Side-chain preferences of an antibody Fv against a RelE/StbE toxin

The binder covered a surface made mostly of loops on a RelE/StbE family mRNA interferase, the toxin of a type II toxin-antitoxin system from Hyphomicrobiales. Exposed hydrophobic side chains lay there among several arginines and a lysine.

Target sequence: MPTRTRTAVYPCATSGKSSALNISFTADALADLENIHGFISEHDRQSAQNTIARILQSIAMLEQFPLIGRPGRVRSTRELTIPGLPYFAVYRIASETEVDVIGVLHTRMIYPRQDH

Starting Fv: VH: DVQLQESGPSLVKPSQTLSLTCSVTGDSITSGVWSWIRKFPGNRLEYMGYVSHAGYTYYNPSLKSRISITRDTSKNQYYLDLNSVTTEDTATYYCANLDEGYWGQGTLVTVSA VL: DIVLTQSPATLSVTPGNSVSLSCRASQSVSDRLHWYQQKSHESPRLLIKYASTLESGIPSRFRGRGRGTRFRLSINSVETEDFGMYFCQQMFSEPFTFGGGTKLEIK

Predicted complex (target, then binder):
Amino acid sequence: MPTRTRTAVYPCATSGKSSALNISFTADALADLENIHGFISEHDRQSAQNTIARILQSIAMLEQFPLIGRPGRVRSTRELTIPGLPYFAVYRIASETEVDVIGVLHTRMIYPRQDH
Amino acid sequence: DVQLQESGPSLVKPSQTLSLTCSVTGDSITSGVWSWIRKFPGNRLEYMGYVSHAGYTYYNPSLKSRISITRDTSKNQYYLDLNSVTTEDTATYYCANLDEGYWGQGTLVTVSA
Amino acid sequence: DIVLTQSPATLSVTPGNSVSLSCRASQSVSDRLHWYQQKSHESPRLLIKYASTLESGIPSRFRGRGRGTRFRLSINSVETEDFGMYFCQQMFSEPFTFGGGTKLEIK
Repeated sequence: MPTRTRTAVYPCATSGKSSALNISFTADALADLENIHGFISEHDRQSAQNTIARILQSIAMLEQFPLIGRPGRVRSTRELTIPGLPYFAVYRIASETEVDVIGVLHTRMIYPRQDH
Repeated sequence: DVQLQESGPSLVKPSQTLSLTCSVTGDSITSGVWSWIRKFPGNRLEYMGYVSHAGYTYYNPSLKSRISITRDTSKNQYYLDLNSVTTEDTATYYCANLDEGYWGQGTLVTVSA
Repeated sequence: DIVLTQSPATLSVTPGNSVSLSCRASQSVSDRLHWYQQKSHESPRLLIKYASTLESGIPSRFRGRGRGTRFRLSINSVETEDFGMYFCQQMFSEPFTFGGGTKLEIK
């Protein structure tokens, strides 16, 4: 038999995955959400709250479907389009147990973000 | 350019473990999602599972916990182990990065006494 | 599991004519539907990603369309190199299932 070091991981019967994924938000992603809320709140606070809720509901799918986003423009990231809204979330599978949301951007914004 | 190449035995006896290696050149497995797919006689394709660059795994429940996908980032290789094989596991096995459209050549594994 | 049903199972065509292949999903897969060609003794070759985006290096005679549950692959003016198997695959949710295939053969 070939000599190689491997760790066998057997998923639970219901998910087919090695472990449940937890969703974490970076400081930049939290700031993006705050900025979106603030921008919409200038017009309608209830619409701002509803928009944030819909974004978070879409992001919550990543616990079960971490590959549903497209391969991202930045290496090792993925991009999840938020249905019915002009936003997308940038995320990565950060470990065996964690998905990091690293940004929430308007679809018309230039991404990756550029410095002069 | 990126190349994926499967290696391992072409003949495995029933009840044994089928073990395959995918060797990746031209790209690092520390990025992306790395899959195993098999094609049965009769042209039916089955998605088996993946390991992500960060070590997260998914296994098709149809394989009933017989499957393990692991990696060795220092060798830029990832692996398939399929336990307790039967003749129904006879297939051509492919490694692939589906997001990029990269596929290995495939390796036929026959399970026979 | 999301089931993909491809039709017809076999499609006979004279080179120069155009064809259309069908893939239907048992539930919506949005635009997460990809098309592959596989010739004898070769690995699958990605043709179309995300229902309608032509993969780099694939001839423009290939075109994909559809969304949700109904998808089609068209080949305008079939060439002799196009004969072989065609598979659709969904990547909306795991397991990332494949259709049963359509064999494109010379008439």

All structures and binding outcomes here were computed, and none was measured in an experiment. Residues were numbered sequentially along each chain, rather than by an antibody scheme. Each candidate was made from the running best, initially the starting Fv, and compared with it.

The first candidate combined heavy-chain H53N+T57I with light-chain F96P. In CDR-H2, H53 had hydrogen-bonded to the backbone of target I93 and T57 to target S18, while F96 in CDR-L3 had packed against target L67. With these edits, the binder was expected to bind less tightly, and they were dropped. The new asparagine and isoleucine only grazed the target, and the proline made no lasting contact. All three sites had weakened, so no single edit could be blamed.

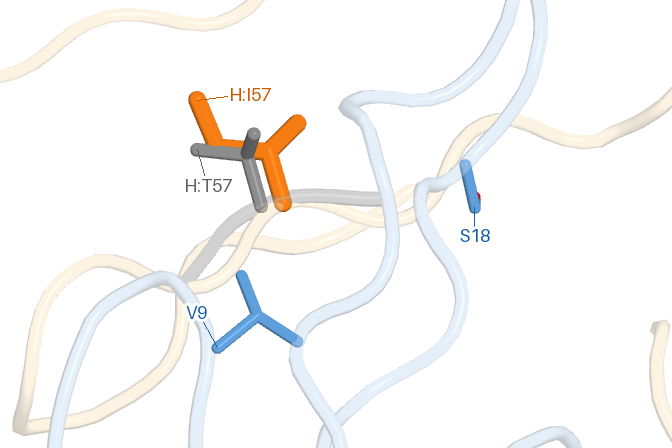
Heavy-chain T57I beside target V9 and S18, with the old side chain gray, the new one orange and target residues blue. Throughout, dashed lines are the polar contacts of just the one model drawn; the discussion ignores those that don't recur across predictions.

The next candidate joined heavy-chain S31Q to light-chain R32H+F92L. S31 in CDR-H1 had hydrogen-bonded to target R75 and S76. R32 in CDR-L1 had bonded to the backbone of target I68, close to target R70, and F92 in CDR-L3 had rested on that same isoleucine. The prediction was an improvement on the running best, and all three edits were kept. The glutamine lay against target R75 and bonded to S76, the leucine still met target I68, and the histidine only brushed it. Removing a positive charge near target R70 plausibly relieved repulsion, although that edit was not isolated.

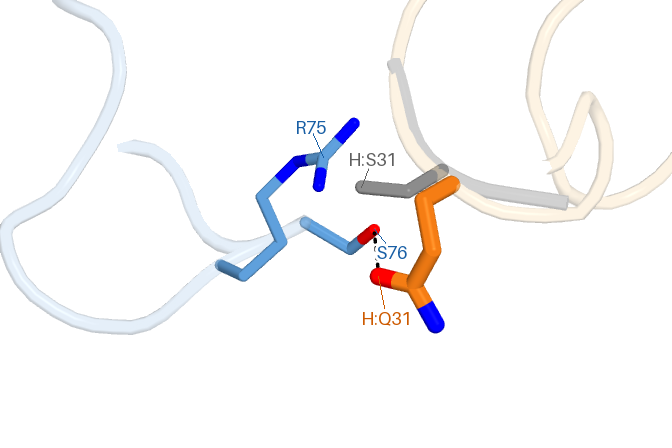
Heavy-chain S31Q with target R75 and S76.

Heavy-chain H53N was then made alone, replacing a histidine that touched target S76 and bonded to the backbone of target I93. Following this edit, the modelled complex was more stable, and it was carried forward. The asparagine kept the backbone bond and gave up target S76. A compact amide may have fitted this bond better than a ring, which suggested that the first candidate had suffered from its other edits.

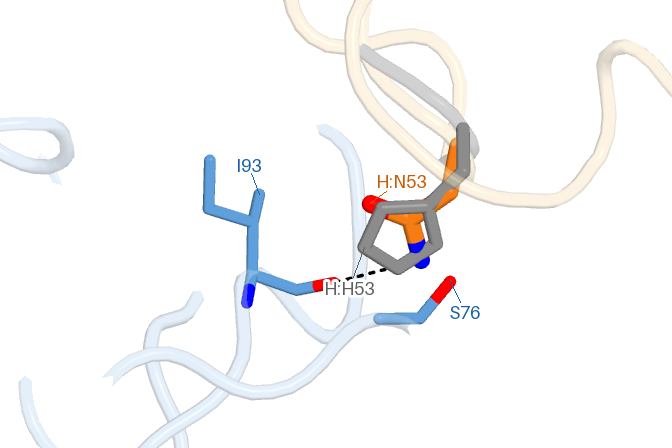
Heavy-chain H53N with target S76 and I93.

Heavy-chain Y56R+T57I came next, together with light-chain F96P. Y56 in CDR-H2 had lain against target L21, P66, I93 and E96 and bonded to the backbone of target S19. T57 had by now only skimmed target K17 and S18, and F96 still met target L67. Predicted affinity fell sharply, and the edits were discarded. The arginine retained target L21, I93 and E96 but lost P66 and S19, while the isoleucine and proline held no steady contact. A flexible, charged side chain probably suited this largely hydrophobic patch poorly, though the proline could also have been responsible.

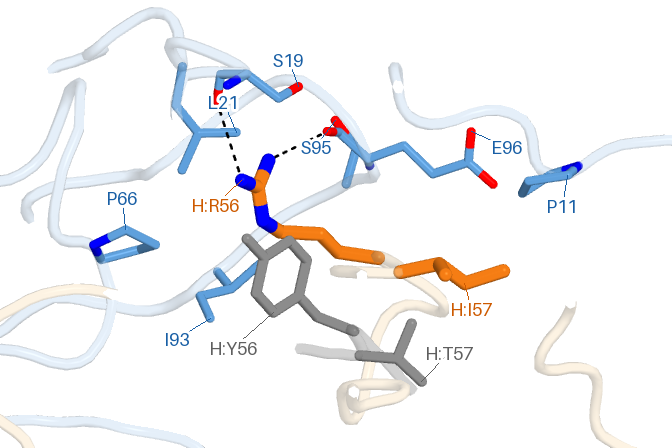
Heavy-chain Y56R+T57I among target residues including S19, L21, P66, I93 and E96.

In heavy-chain G32Q+E100Y, the CDR-H1 glycine had made only glancing contact with target R75 and S76, and the CDR-H3 glutamate had formed a salt bridge with target R75. Adding the pair was predicted to make binding tighter, and both edits entered the running best. The tyrosine packed on target P71, while the glutamine had no consistent partner. Heavy-chain Q31 gained a backbone bond to target S76, and heavy-chain T57 regained its bonds to target S18. An aromatic ring against proline may have been worth more than the salt bridge, but the two edits could not be separated.

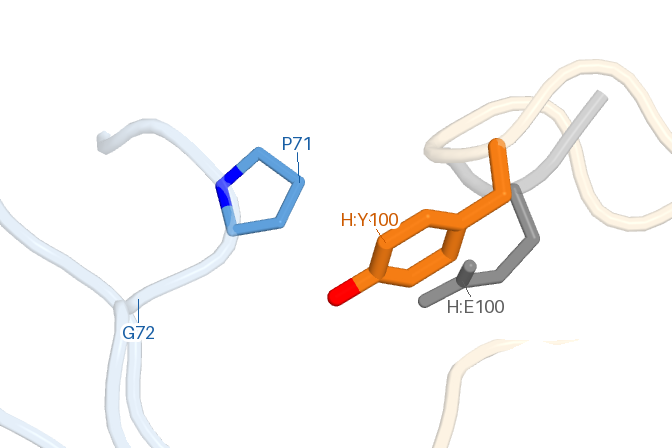
Heavy-chain E100Y near target P71 and G72, with the old binder laid onto the new pose.

Another candidate paired heavy-chain V33Q with light-chain E94F. V33 in CDR-H1 had packed on target L67, and E94 in CDR-L3 had formed a salt bridge with target K17. The binder was expected to bind far less tightly, so neither edit was kept. No reliable pose emerged from which to read contacts. Placing a polar amide against leucine, or leaving the lysine without its counter-charge, could each have contributed.

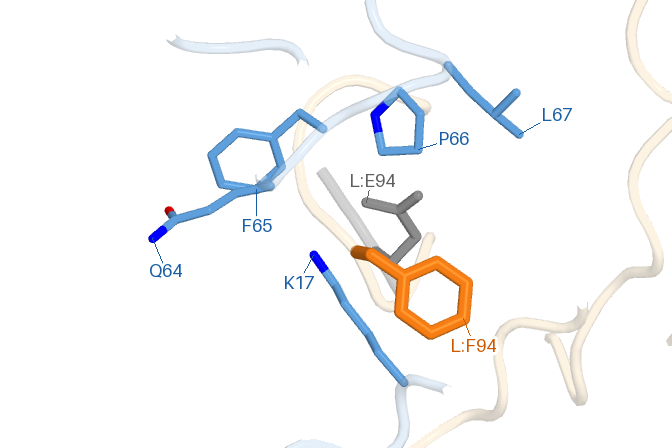
Light-chain E94F near target K17, F65 and L67, with the variant laid onto the earlier design's pose.

Heavy-chain Y50T shortened a CDR-H2 residue that also packed on target L67. This was a predicted regression from the running best, and the tyrosine stayed. Threonine still reached the leucine, but the pose shifted, and heavy-chain N53 and T57 lost their bonds to target I93 and S18. The ring's bulk seemed to help hold the loop in position.

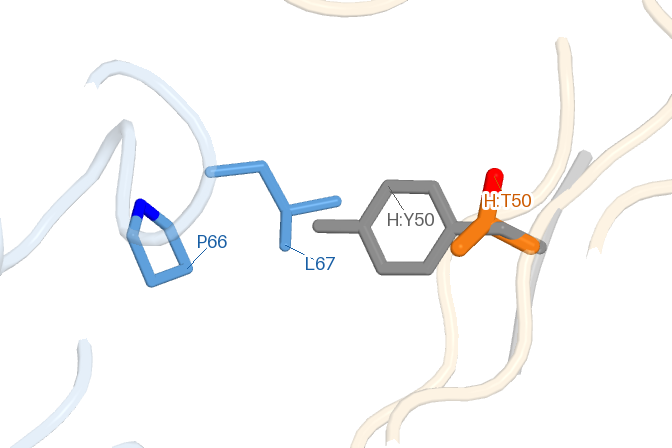
Heavy-chain Y50T with target P66 and L67.

Light-chain F96L changed another ring that rested on target L67. The computed complex was less stable, and the edit was set aside. The new leucine touched target F65 instead. Since proline had also lost the contact with target L67, the position appeared to need phenylalanine's reach and flat face.

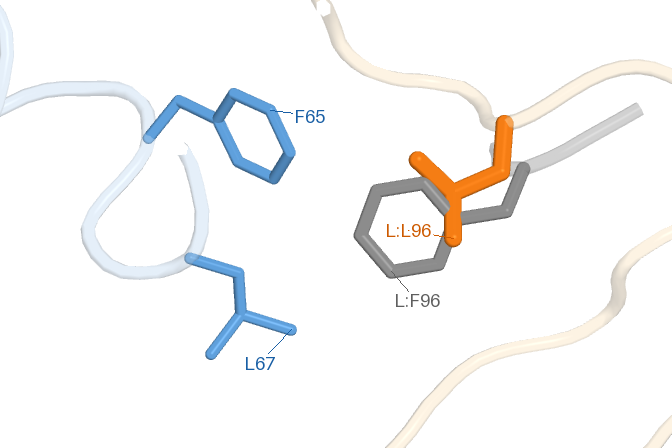
Light-chain F96L with target F65 and L67.

Heavy-chain Q31S+Y58S was combined with light-chain H32W. Q31 had engaged target R75 and S76, Y58 in CDR-H2 had covered target G16 and K17, and H32 had bonded to the backbone of target I68. Predicted affinity dropped steeply, and the running best stood. Heavy-chain S31 held target R75 but not S76, and heavy-chain S58 no longer held the target. The tryptophan kept the backbone bond and added packing on target I68. The lost heavy-chain contacts were the likelier cause, although strain from the larger ring could not be excluded.

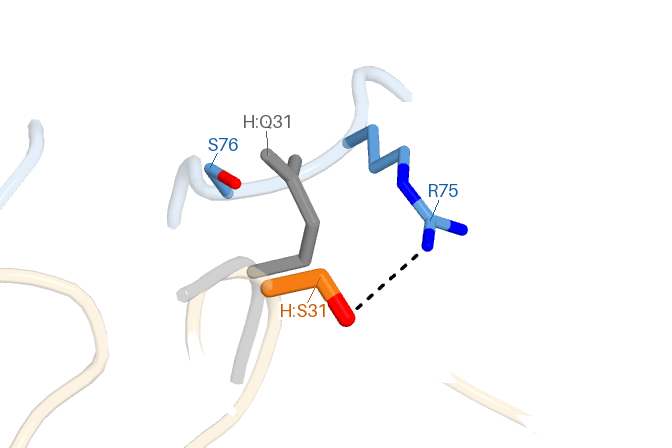
Heavy-chain Q31S with target R75 and S76.

Heavy-chain T57I was next made alone, at a threonine that bonded to target S18 through both backbone and side chain. It was predicted to leave binding about the same and was not adopted. The isoleucine had no persistent contact, so these bonds apparently contributed little, perhaps because water could replace them. By inference, light-chain F96P became the main suspect in the first candidate.

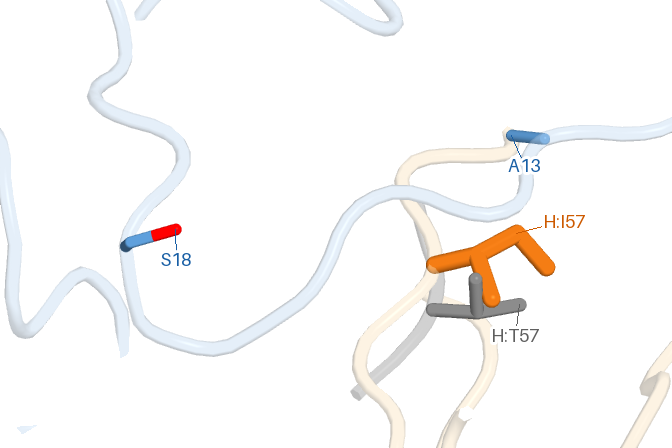
Heavy-chain T57I near target A13 and S18.

Heavy-chain D27E and light-chain E94S altered two acids, which had formed salt bridges with target R75, from CDR-H1, and with target K17, respectively. The binder was expected to bind less tightly, and both edits were rejected. The longer heavy-chain acid kept its bridge, whereas the serine only touched target F65. Heavy-chain Y58 also lost target K17, and heavy-chain T57 its bonds to target S18. Loss of the lysine's partner was a plausible cause, consistent with the candidate containing light-chain E94F, though neither change was tested alone.

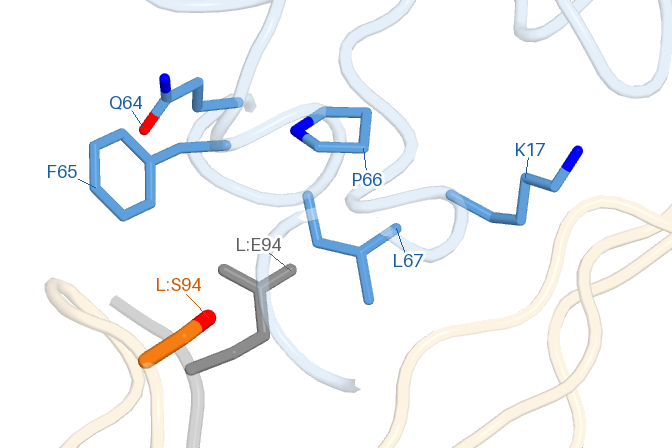
Light-chain E94S near target K17, F65 and L67.

Heavy-chain Y59D replaced a CDR-H2 tyrosine that lay on target Y10 and P11 and shared a backbone hydrogen bond with target G16. The prediction showed essentially no change from the running best, which was retained. The aspartate made no stable contact, the pose moved, and heavy-chain T57 released target S18. The contacts did not explain this tolerance, though it suggested a dispensable edge of the interface.

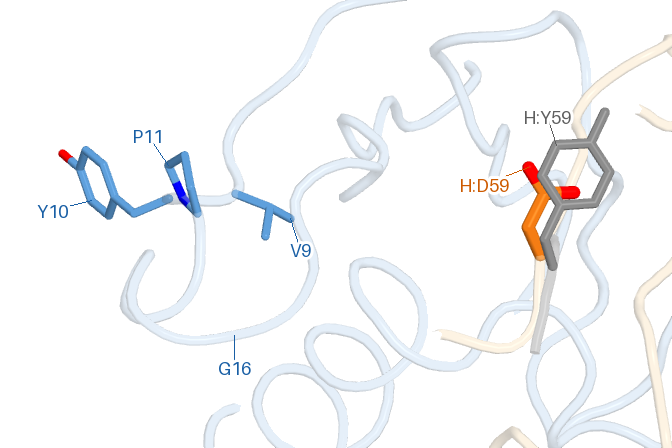
Heavy-chain Y59D near target Y10, P11 and G16.

Heavy-chain Y50Q+Y56Q+Y59R exchanged three CDR-H2 tyrosines. The first had touched target L67, the second target L21 and E96, and the third target Y10, P11 and G16. The modelled complex was far less stable, and the edits were abandoned. The binder could not be placed with confidence. Because heavy-chain position 59 had tolerated aspartate, losing the rings at 50 and 56 seemed the likelier cause, though arginine might have carried its own cost.

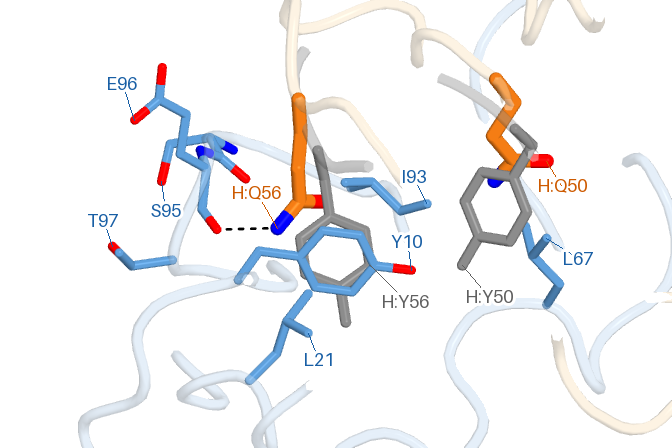
Heavy-chain Y50Q+Y56Q among target residues including L21, L67, I93 and E96.

Heavy-chain V33I+Y100L changed the residues packing on target L67 and P71, respectively. Predicted affinity fell, and the pair was not kept. The isoleucine still met target L67, but the new leucine lost target P71, and light-chain S93 left target F65. This fitted a preference for a ring against the proline, although crowding by the isoleucine remained possible.

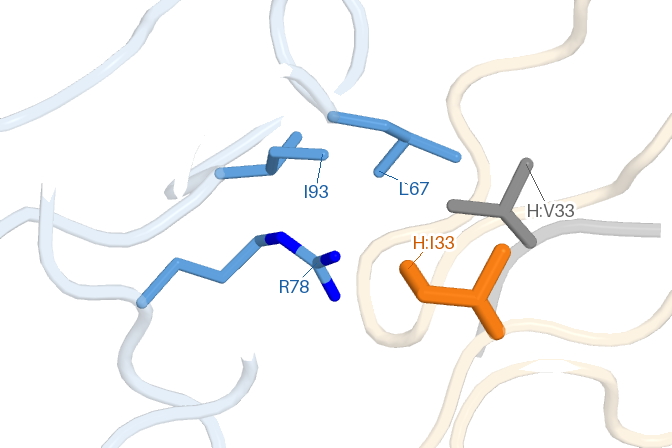
Heavy-chain V33I with target L67, R78 and I93.

Heavy-chain T30Y enlarged a CDR-H1 residue that had scarcely reached target S76. Adding it was expected to make little difference to binding, and it was not carried forward. The tyrosine packed on target R75, and heavy-chain Q32 gained contacts with target S76 and T77. However, heavy-chain D27 and Q31 both lost target R75, and the latter also lost its backbone bond to target S76. Gains and losses apparently cancelled.

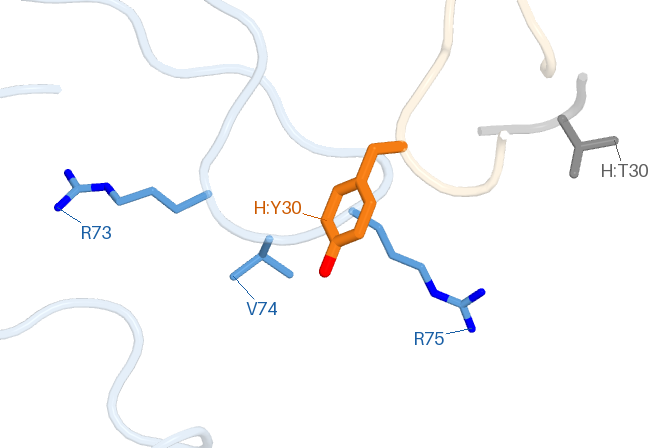
Heavy-chain T30Y near target R73, V74 and R75, with the old binder laid onto the new pose.

Light-chain L92F restored the original residue where leucine had packed on target I68. The binder was expected to bind about as tightly, and the leucine stayed. Phenylalanine made the same contact, and light-chain H32 now packed there too. Either hydrophobic residue seemed adequate, implying that the second candidate had probably gained through its other edits.

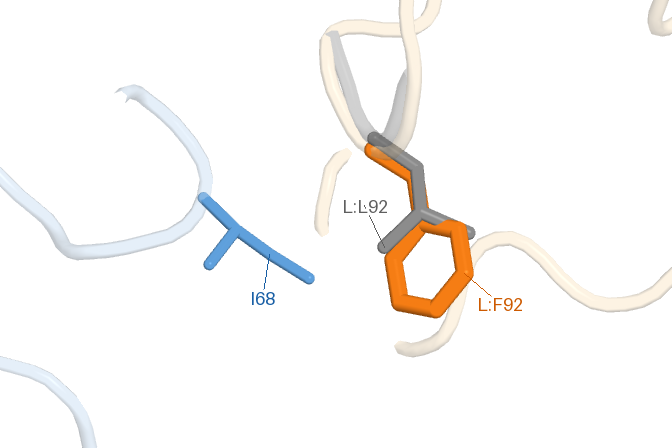
Light-chain L92F with target I68.

The best design overall carried heavy-chain S31Q+G32Q+H53N+E100Y and light-chain R32H+F92L. It was predicted to bind far better than the starting Fv, with a confidently modelled interface.

Final Fv: VH: DVQLQESGPSLVKPSQTLSLTCSVTGDSITQQVWSWIRKFPGNRLEYMGYVSNAGYTYYNPSLKSRISITRDTSKNQYYLDLNSVTTEDTATYYCANLDYGYWGQGTLVTVSA VL: DIVLTQSPATLSVTPGNSVSLSCRASQSVSDHLHWYQQKSHESPRLLIKYASTLESGIPSRFRGRGRGTRFRLSINSVETEDFGMYFCQQMLSEPFTFGGGTKLEIK

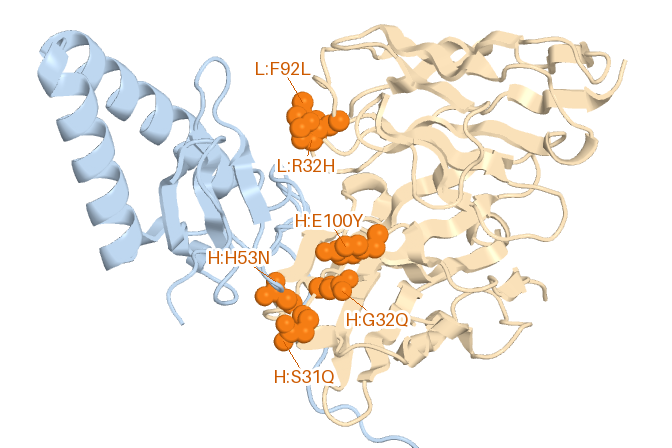
The whole final complex, with the target pale blue, the binder pale orange and side chains that differ from the start as orange spheres.

The predictions favored a hydrophobic cluster around target L67, with aromatic rings at heavy-chain 50 and light-chain 96 and, less certainly, valine at heavy-chain 33. They favored asparagine at heavy-chain 53 for the backbone of target I93, and accepted leucine or phenylalanine at light-chain 92 against target I68. Combined edits pointed to tyrosines at heavy-chain 56, 58 and 100, covering target L21, K17 and P71 respectively, and to glutamine at heavy-chain 31 beside target R75 and S76. They also supported an acid at light-chain 94 for target K17. Acids at heavy-chain 99 and light-chain 31 paired with target R78 and R70 but were never varied. Heavy-chain 30, 57 and 59 each tolerated a substitution without predicted gain. The changes to avoid were smaller or polar replacements around target L67 and, more tentatively, loss of the other contacting tyrosines or a positive charge at light-chain 32 near target R70.